# Fitting a minibinder to a bacterial anti-sigma factor antagonist

The binder covers a mostly helical surface on its target, a bacterial anti-sigma factor antagonist, where nonpolar side chains lie among serines and charged residues.

Target sequence: MGAILNTTAFVSDKVQTNGDISVIKVKGYLDATTSEELDSKIDEMLKAKHFNIIVDLHEVEYVSSMGWGVFLSKIRDVRMNDGDLKLARMQPDVYEVYRVLEFELFLKSYDTLAEAIAGFSRNGHAIS

Starting binder sequence: PSFEEIVAGMTPEEVVRYVLGEIKRRRRAAAARGRKRPRRAEIEEDLRLLRNANRVLVAAERAQ

Structure prediction before any mutation:
Amino acid sequence: MGAILNTTAFVSDKVQTNGDISVIKVKGYLDATTSEELDSKIDEMLKAKHFNIIVDLHEVEYVSSMGWGVFLSKIRDVRMNDGDLKLARMQPDVYEVYRVLEFELFLKSYDTLAEAIAGFSRNGHAIS
Amino acid sequence: PSFEEIVAGMTPEEVVRYVLGEIKRRRRAAAARGRKRPRRAEIEEDLRLLRNANRVLVAAERAQ
């Protein structure tokens, strides 16, 4: 089962913006092969100076160990560039694994894309 | 040896690299033996390694 990756860029609509917000929409399964594709996509975005990334998991039925590993390895790279990597719209079974991994303490997740986008602007006073 | 003993002295970055390397190595070894899907026990062990790596990252972030 493969995955389909689509990227959409958003301009923040909040008063203090730190750049465009990019959404990677993933569909299907994040298995070993498709996780490598996602890893490469995030690398491309970092090289293009897109450091505010949301991975939309609404149509993702399964995330393999390698898929979770991609999130774990990339969030550090993103944050070193003053950005963040956020997850959005996880299905219940995927969310349960996210909780078992205790990722909520480090890798933030949101129920909607709007909430994830707003998460980049919620630090209006402490942006710098 | 325990996870803590294995990663003693590693930086958080080194711990993450170690864990991801172990997961990749295990999948490669299984594929060489003809298995394309990991067994349930292998999945659960991978998840434990990932959770342990996450705990190291969280601890390092909080030590700032």

Every structure and binding outcome here comes from computation, not experiment. Each trial makes one or more replacements in the baseline, the best design so far. The binder has 64 residues, so higher numbers always belong to the target; lower numbers are the binder's unless marked otherwise.

## Trial 1

Problem: N54, in helix 3, hydrogen-bonds to the backbone of target L101 and E102 and rests against F103. What does N54V do?

Solution: It comes out far ahead in the prediction and becomes the baseline. Valine contacts E102, F103 and F106, while binder V16 shifts from S73 to L72. Nonpolar packing beside these aromatic rings probably outweighs the lost hydrogen bonds.

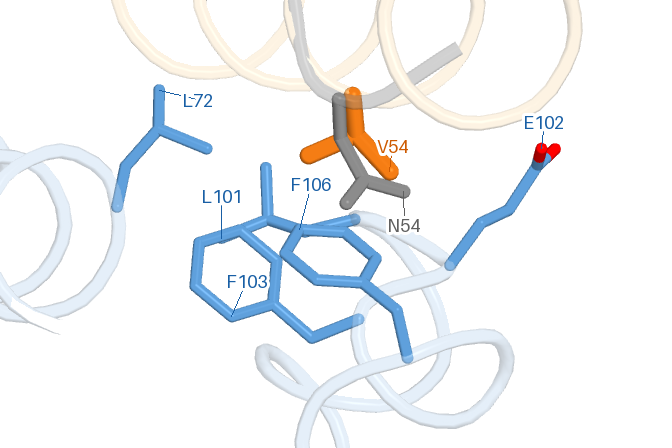
N54V, with the old side chain gray, the new one orange, and target residues including E102, F103 and F106 blue. Dashes in these pictures mark polar contacts in a single prediction; the text follows the consensus of the predictions, so the two can differ.

## Trial 2

Problem: Loop residue R37 has no lasting target contact. Does R37H matter?

Solution: The prediction puts it behind. Histidine makes no lasting contact either, and binder E13 and R55 lose packing against R76 and E102, respectively. The cause is unclear.

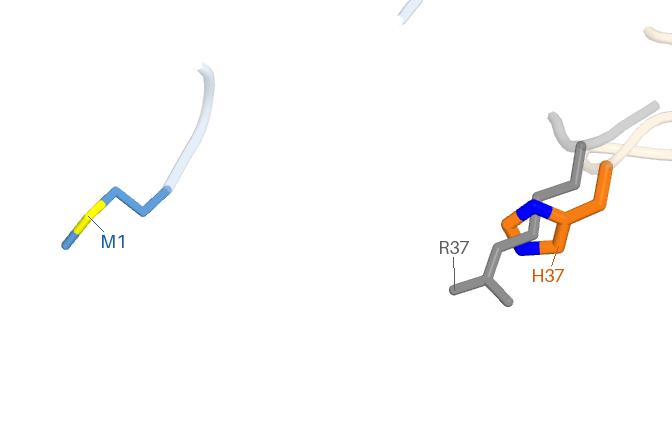
R37H, shown with target M1.

## Trial 3

Problem: R27, in helix 2, lacks a steady partner, while L47, in helix 3, touches target V97 and L101. How does R27H/L47H fare?

Solution: The pair comes out ahead in the prediction and is kept. H27 reaches target A32, H47 retains L101, and binder I23 gains contact with S65 and M66. Helix 2 may sit more snugly, though neither replacement can be credited alone.

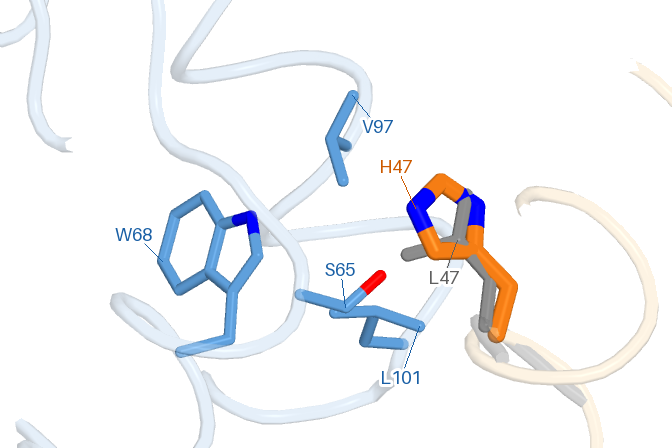
L47H with target S65, W68, V97 and L101.

## Trial 4

Problem: R51, in helix 3, hydrogen-bonds to the backbone of target V100 and lies against L101 and E102. What follows from R51H?

Solution: The prediction is about level, so the baseline stays. Histidine keeps the packing and hydrogen-bonds to E102 instead, apparently an even trade.

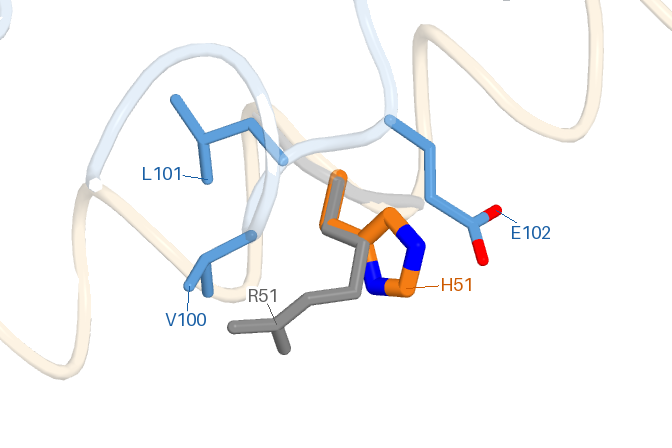
R51H with target V100, L101 and E102.

## Trial 5

Problem: K24, in helix 2, touches target M66, and L57, in helix 3, touches L72, R76 and F106. What about K24E/L57E?

Solution: It roughly ties in the prediction and is not kept. E24 still touches M66, while E57 keeps F106, loses L72 and forms a salt bridge with R76. That charge pairing may offset lost packing, including that of H27 on target A32.

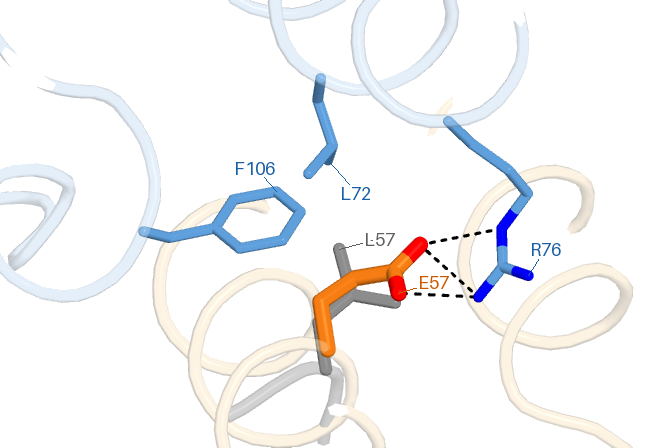
L57E with target L72, R76 and F106.

## Trial 6

Problem: A53, in helix 3, only grazes target L72, while L57 contacts L72, R76 and F106. Where does A53N/L57N land?

Solution: It lands behind in the prediction. N53 meets L72, and N57 keeps F106 and hydrogen-bonds to R76, but binder positions 16 and 57 both lose L72. A polar amide may be a poor substitute for their nonpolar contacts.

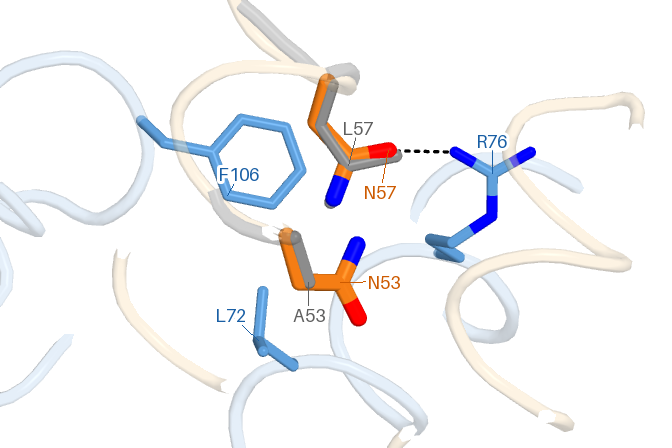
A53N/L57N with target L72, R76 and F106.

## Trial 7

Problem: With A53 just brushing target L72, what does A53V do alone?

Solution: This replacement falls behind in the prediction, despite a new salt bridge from R28 to target E36. Valine contacts L72, and binder V16 again loses it. Extra bulk at 53, polar or not, may disturb that packing.

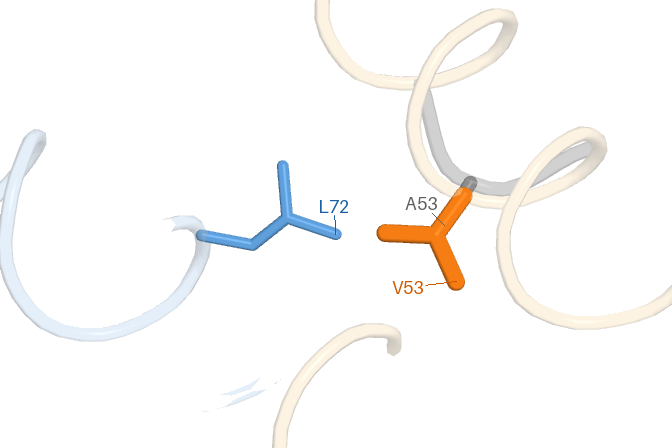
A53V with target L72.

## Trial 8

Problem: L20, in helix 2, lies over target G69. How does L20N compare?

Solution: It comes out ahead in the prediction and joins the baseline. Asparagine stays against G69 and hydrogen-bonds to its backbone, while binder H27 gains M66. Glycine leaves its backbone accessible, which likely suits a small amide.

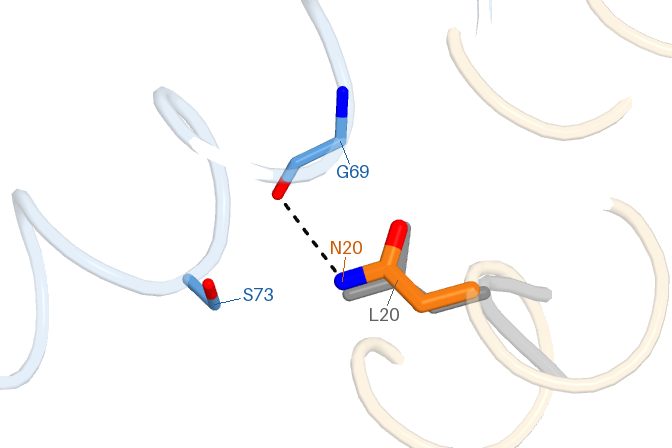
L20N with target G69 and S73.

## Trial 9

Problem: R51 bonds to the backbone of target V100 and touches L101 and E102. What changes with R51K?

Solution: The prediction hardly moves, and arginine stays. Lysine gives up V100 and L101 but forms a salt bridge with E102, which plausibly compensates.

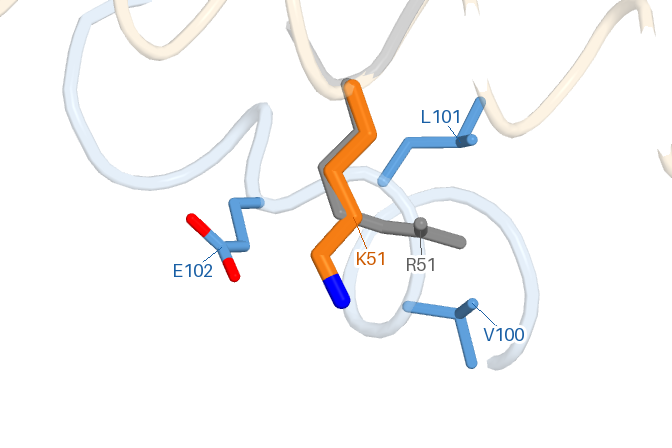
R51K with target V100, L101 and E102.

## Trial 10

Problem: E61, in helix 3, forms a salt bridge with target R79. What is the effect of E61I?

Solution: The designs are about even in the prediction, so E61 remains. Isoleucine only skims R79, and binder I23 loses M66. The bridge seems to contribute little.

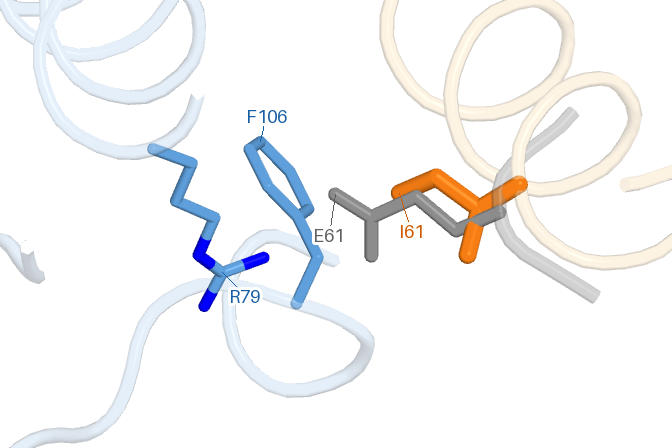
E61I with target R79 and F106.

## Trial 11

Problem: R37 still has no stable target contact. How does R37H fare on the present baseline?

Solution: This time it draws level in the prediction and is not adopted. Histidine again finds no steady partner, and the contacts do not explain the difference from trial 2.

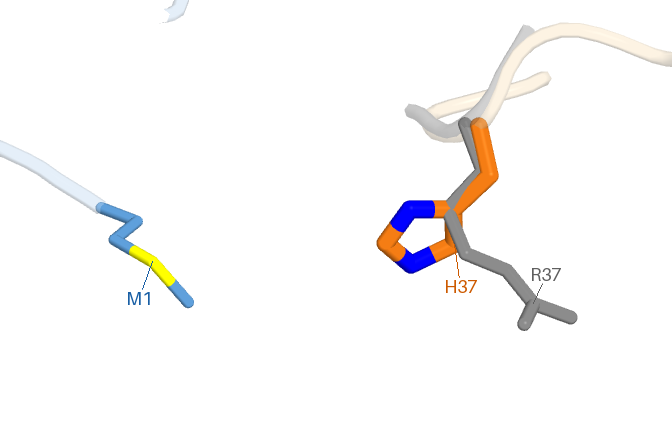
R37H, drawn with target M1.

## Trial 12

Problem: V58, in helix 3, rests on target L105. What does V58I bring?

Solution: It comes out neither ahead nor behind in the prediction, and valine stays. Isoleucine reaches F106 as well as L105, so there appears to be room for extra bulk but little reward.

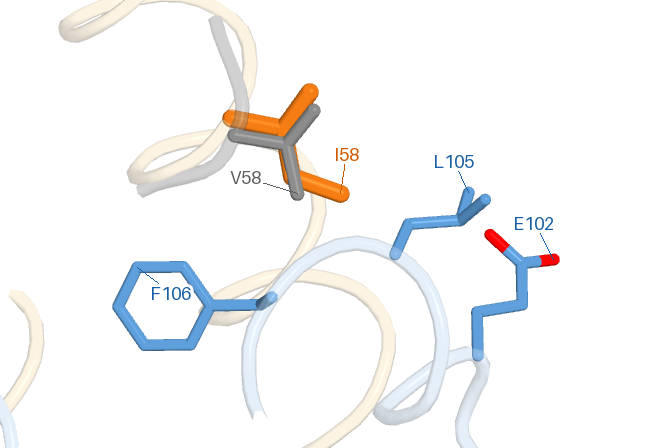
V58I with target E102, L105 and F106.

## Trial 13

Problem: V16, in helix 2, touches target L72 and S73, and V54 touches E102 and F103. How does V16I/V54F do?

Solution: The prediction places it behind. I16 adds R76 and F54 adds L72 and F106, but binder I23 loses M66 and V58 loses L105. The larger side chains may lift other parts of the binder away.

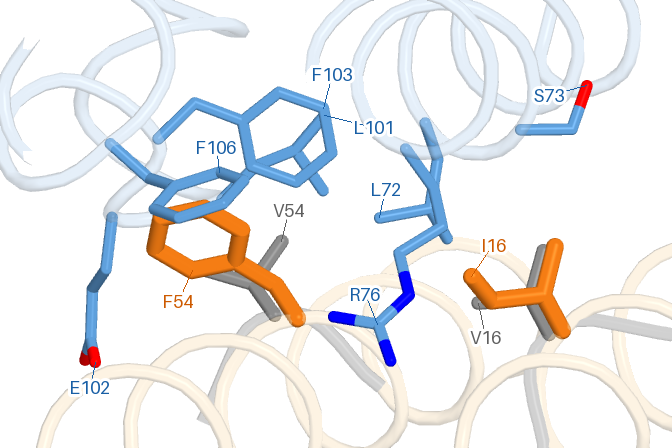
V16I/V54F with target L72, S73, R76, F103 and F106.

## Trial 14

Problem: In helix 3, D46 hydrogen-bonds to target S65, and L50 nestles against S65, W68 and L101. What comes of D46S/L50Q?

Solution: The pair ends up behind in the prediction. S46 scarcely reaches S65, while Q50 bonds to that serine's backbone but loses W68 and L101. Either the shorter reach or the lost nonpolar packing could be responsible.

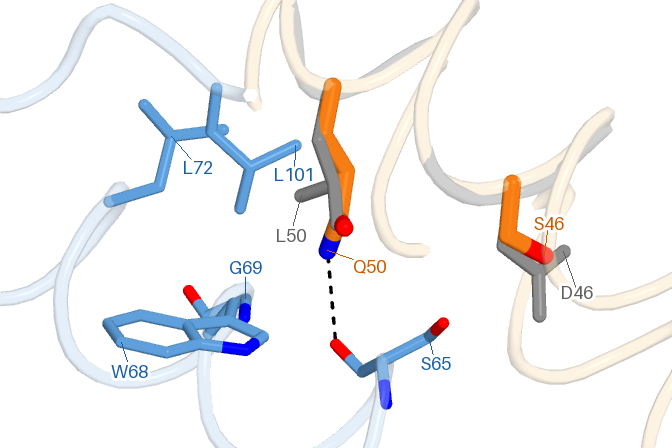
D46S/L50Q with target S65, W68 and L101.

## Trial 15

Problem: E13, in helix 2, grazes target R76, and V16 contacts L72 and S73. Where does E13W/V16Y stand?

Solution: It comes out far behind in the prediction. W13 leans on R76, which binder L57 loses, and Y16 keeps both contacts while hydrogen-bonding to S73. Crowding by one or both aromatic rings is possible, but the contacts do not explain so large a drop.

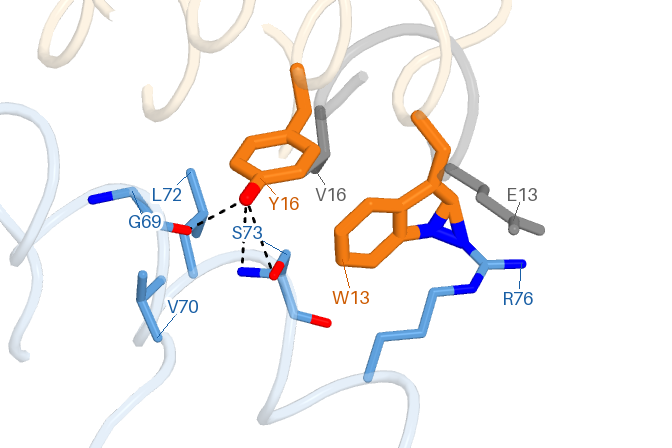
E13W/V16Y with target L72, S73 and R76.

## Trial 16

Problem: E13 hardly meets target R76, and H47 rests on L101. What happens with E13R/H47L?

Solution: In the prediction it falls behind. R13 forms a salt bridge with D77 and L47 keeps L101, but binder R51 loses its bond to V100. Other trials lose that bond without penalty, so the cause remains uncertain.

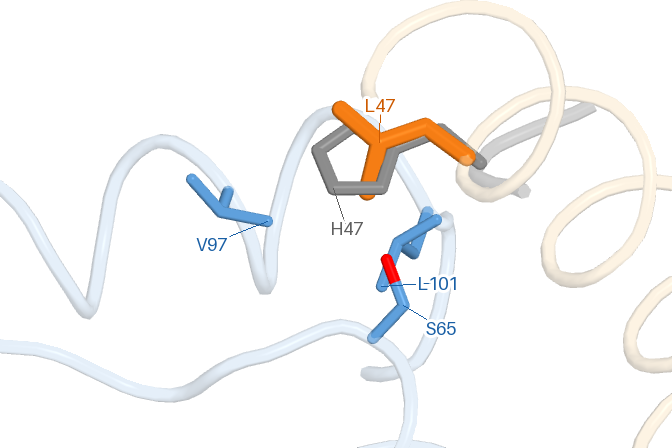
H47L with target S65, V97 and L101.

## Trial 17

Problem: P12, in helix 2, lightly brushes target R76. What does P12W do?

Solution: The predicted result is much the same, and proline stays. Tryptophan lies against R76 and hydrogen-bonds to the L72 backbone. Losses elsewhere, including binder I23 from M66 and L57 from L72, may cancel the gains.

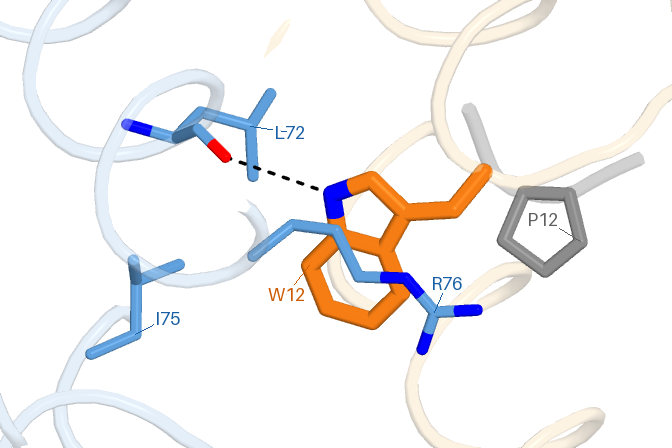
P12W with target L72, I75 and R76.

## Trial 18

Problem: I23, in helix 2, touches target S65 and M66, while R37 has no regular partner. How does I23V/R37H compare?

Solution: It finishes about level in the prediction, leaving the baseline unchanged. V23 keeps both contacts and H37 gains none, suggesting that valine is large enough at 23.

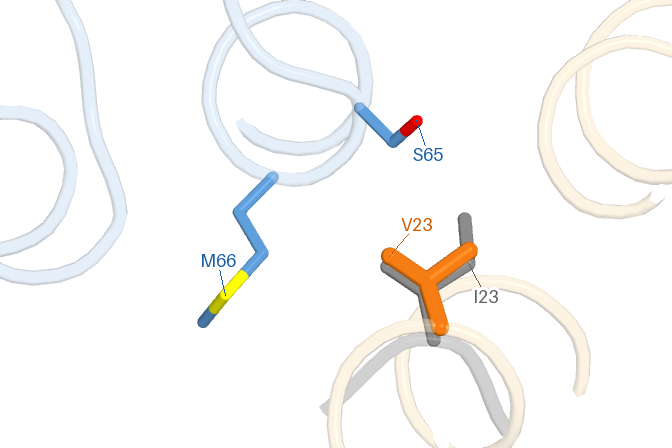
I23V with target S65 and M66.

## What this target wants from a binder

The best design carries L20N/R27H/L47H/N54V. It comes out far ahead of the start in the prediction, with a confidently modelled interface.

Final binder sequence: PSFEEIVAGMTPEEVVRYVNGEIKRRHRAAAARGRKRPRRAEIEEDHRLLRNAVRVLVAAERAQ

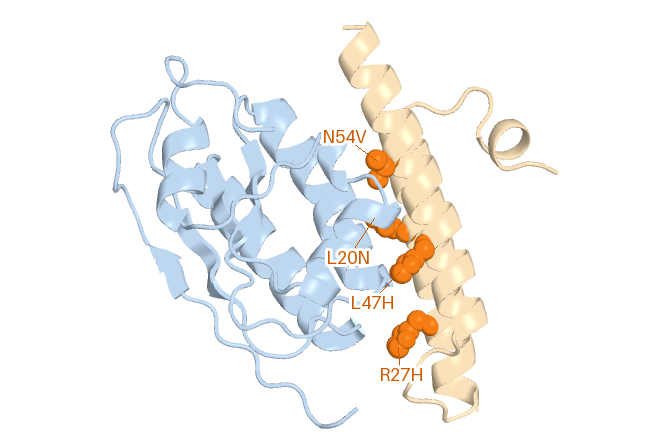
The final complex, with the target pale blue, the binder pale orange, and the L20N/R27H/L47H/N54V side chains as orange spheres.

Binder helices 2 and 3 carry the interface. The predictions most clearly favor a compact nonpolar valine at 54, against target E102 and F103, and an asparagine at 20 that bonds to the G69 backbone. Histidines at 27 and 47, beside target A32 and L101, are favored as a pair.

The predictions also favor keeping alanine at 53. On the weaker evidence of paired replacements, they support a small nonpolar V16 at target L72, a hydrogen-bonding D46 at S65, and a nonpolar L50 against W68 and L101. Positions 12, 23, 51, 58 and 61 tolerate the replacements tried. The changes to avoid, by these predictions, are extra bulk around target L72 from positions 16, 53 and 54, and shortening 46 while making 50 polar.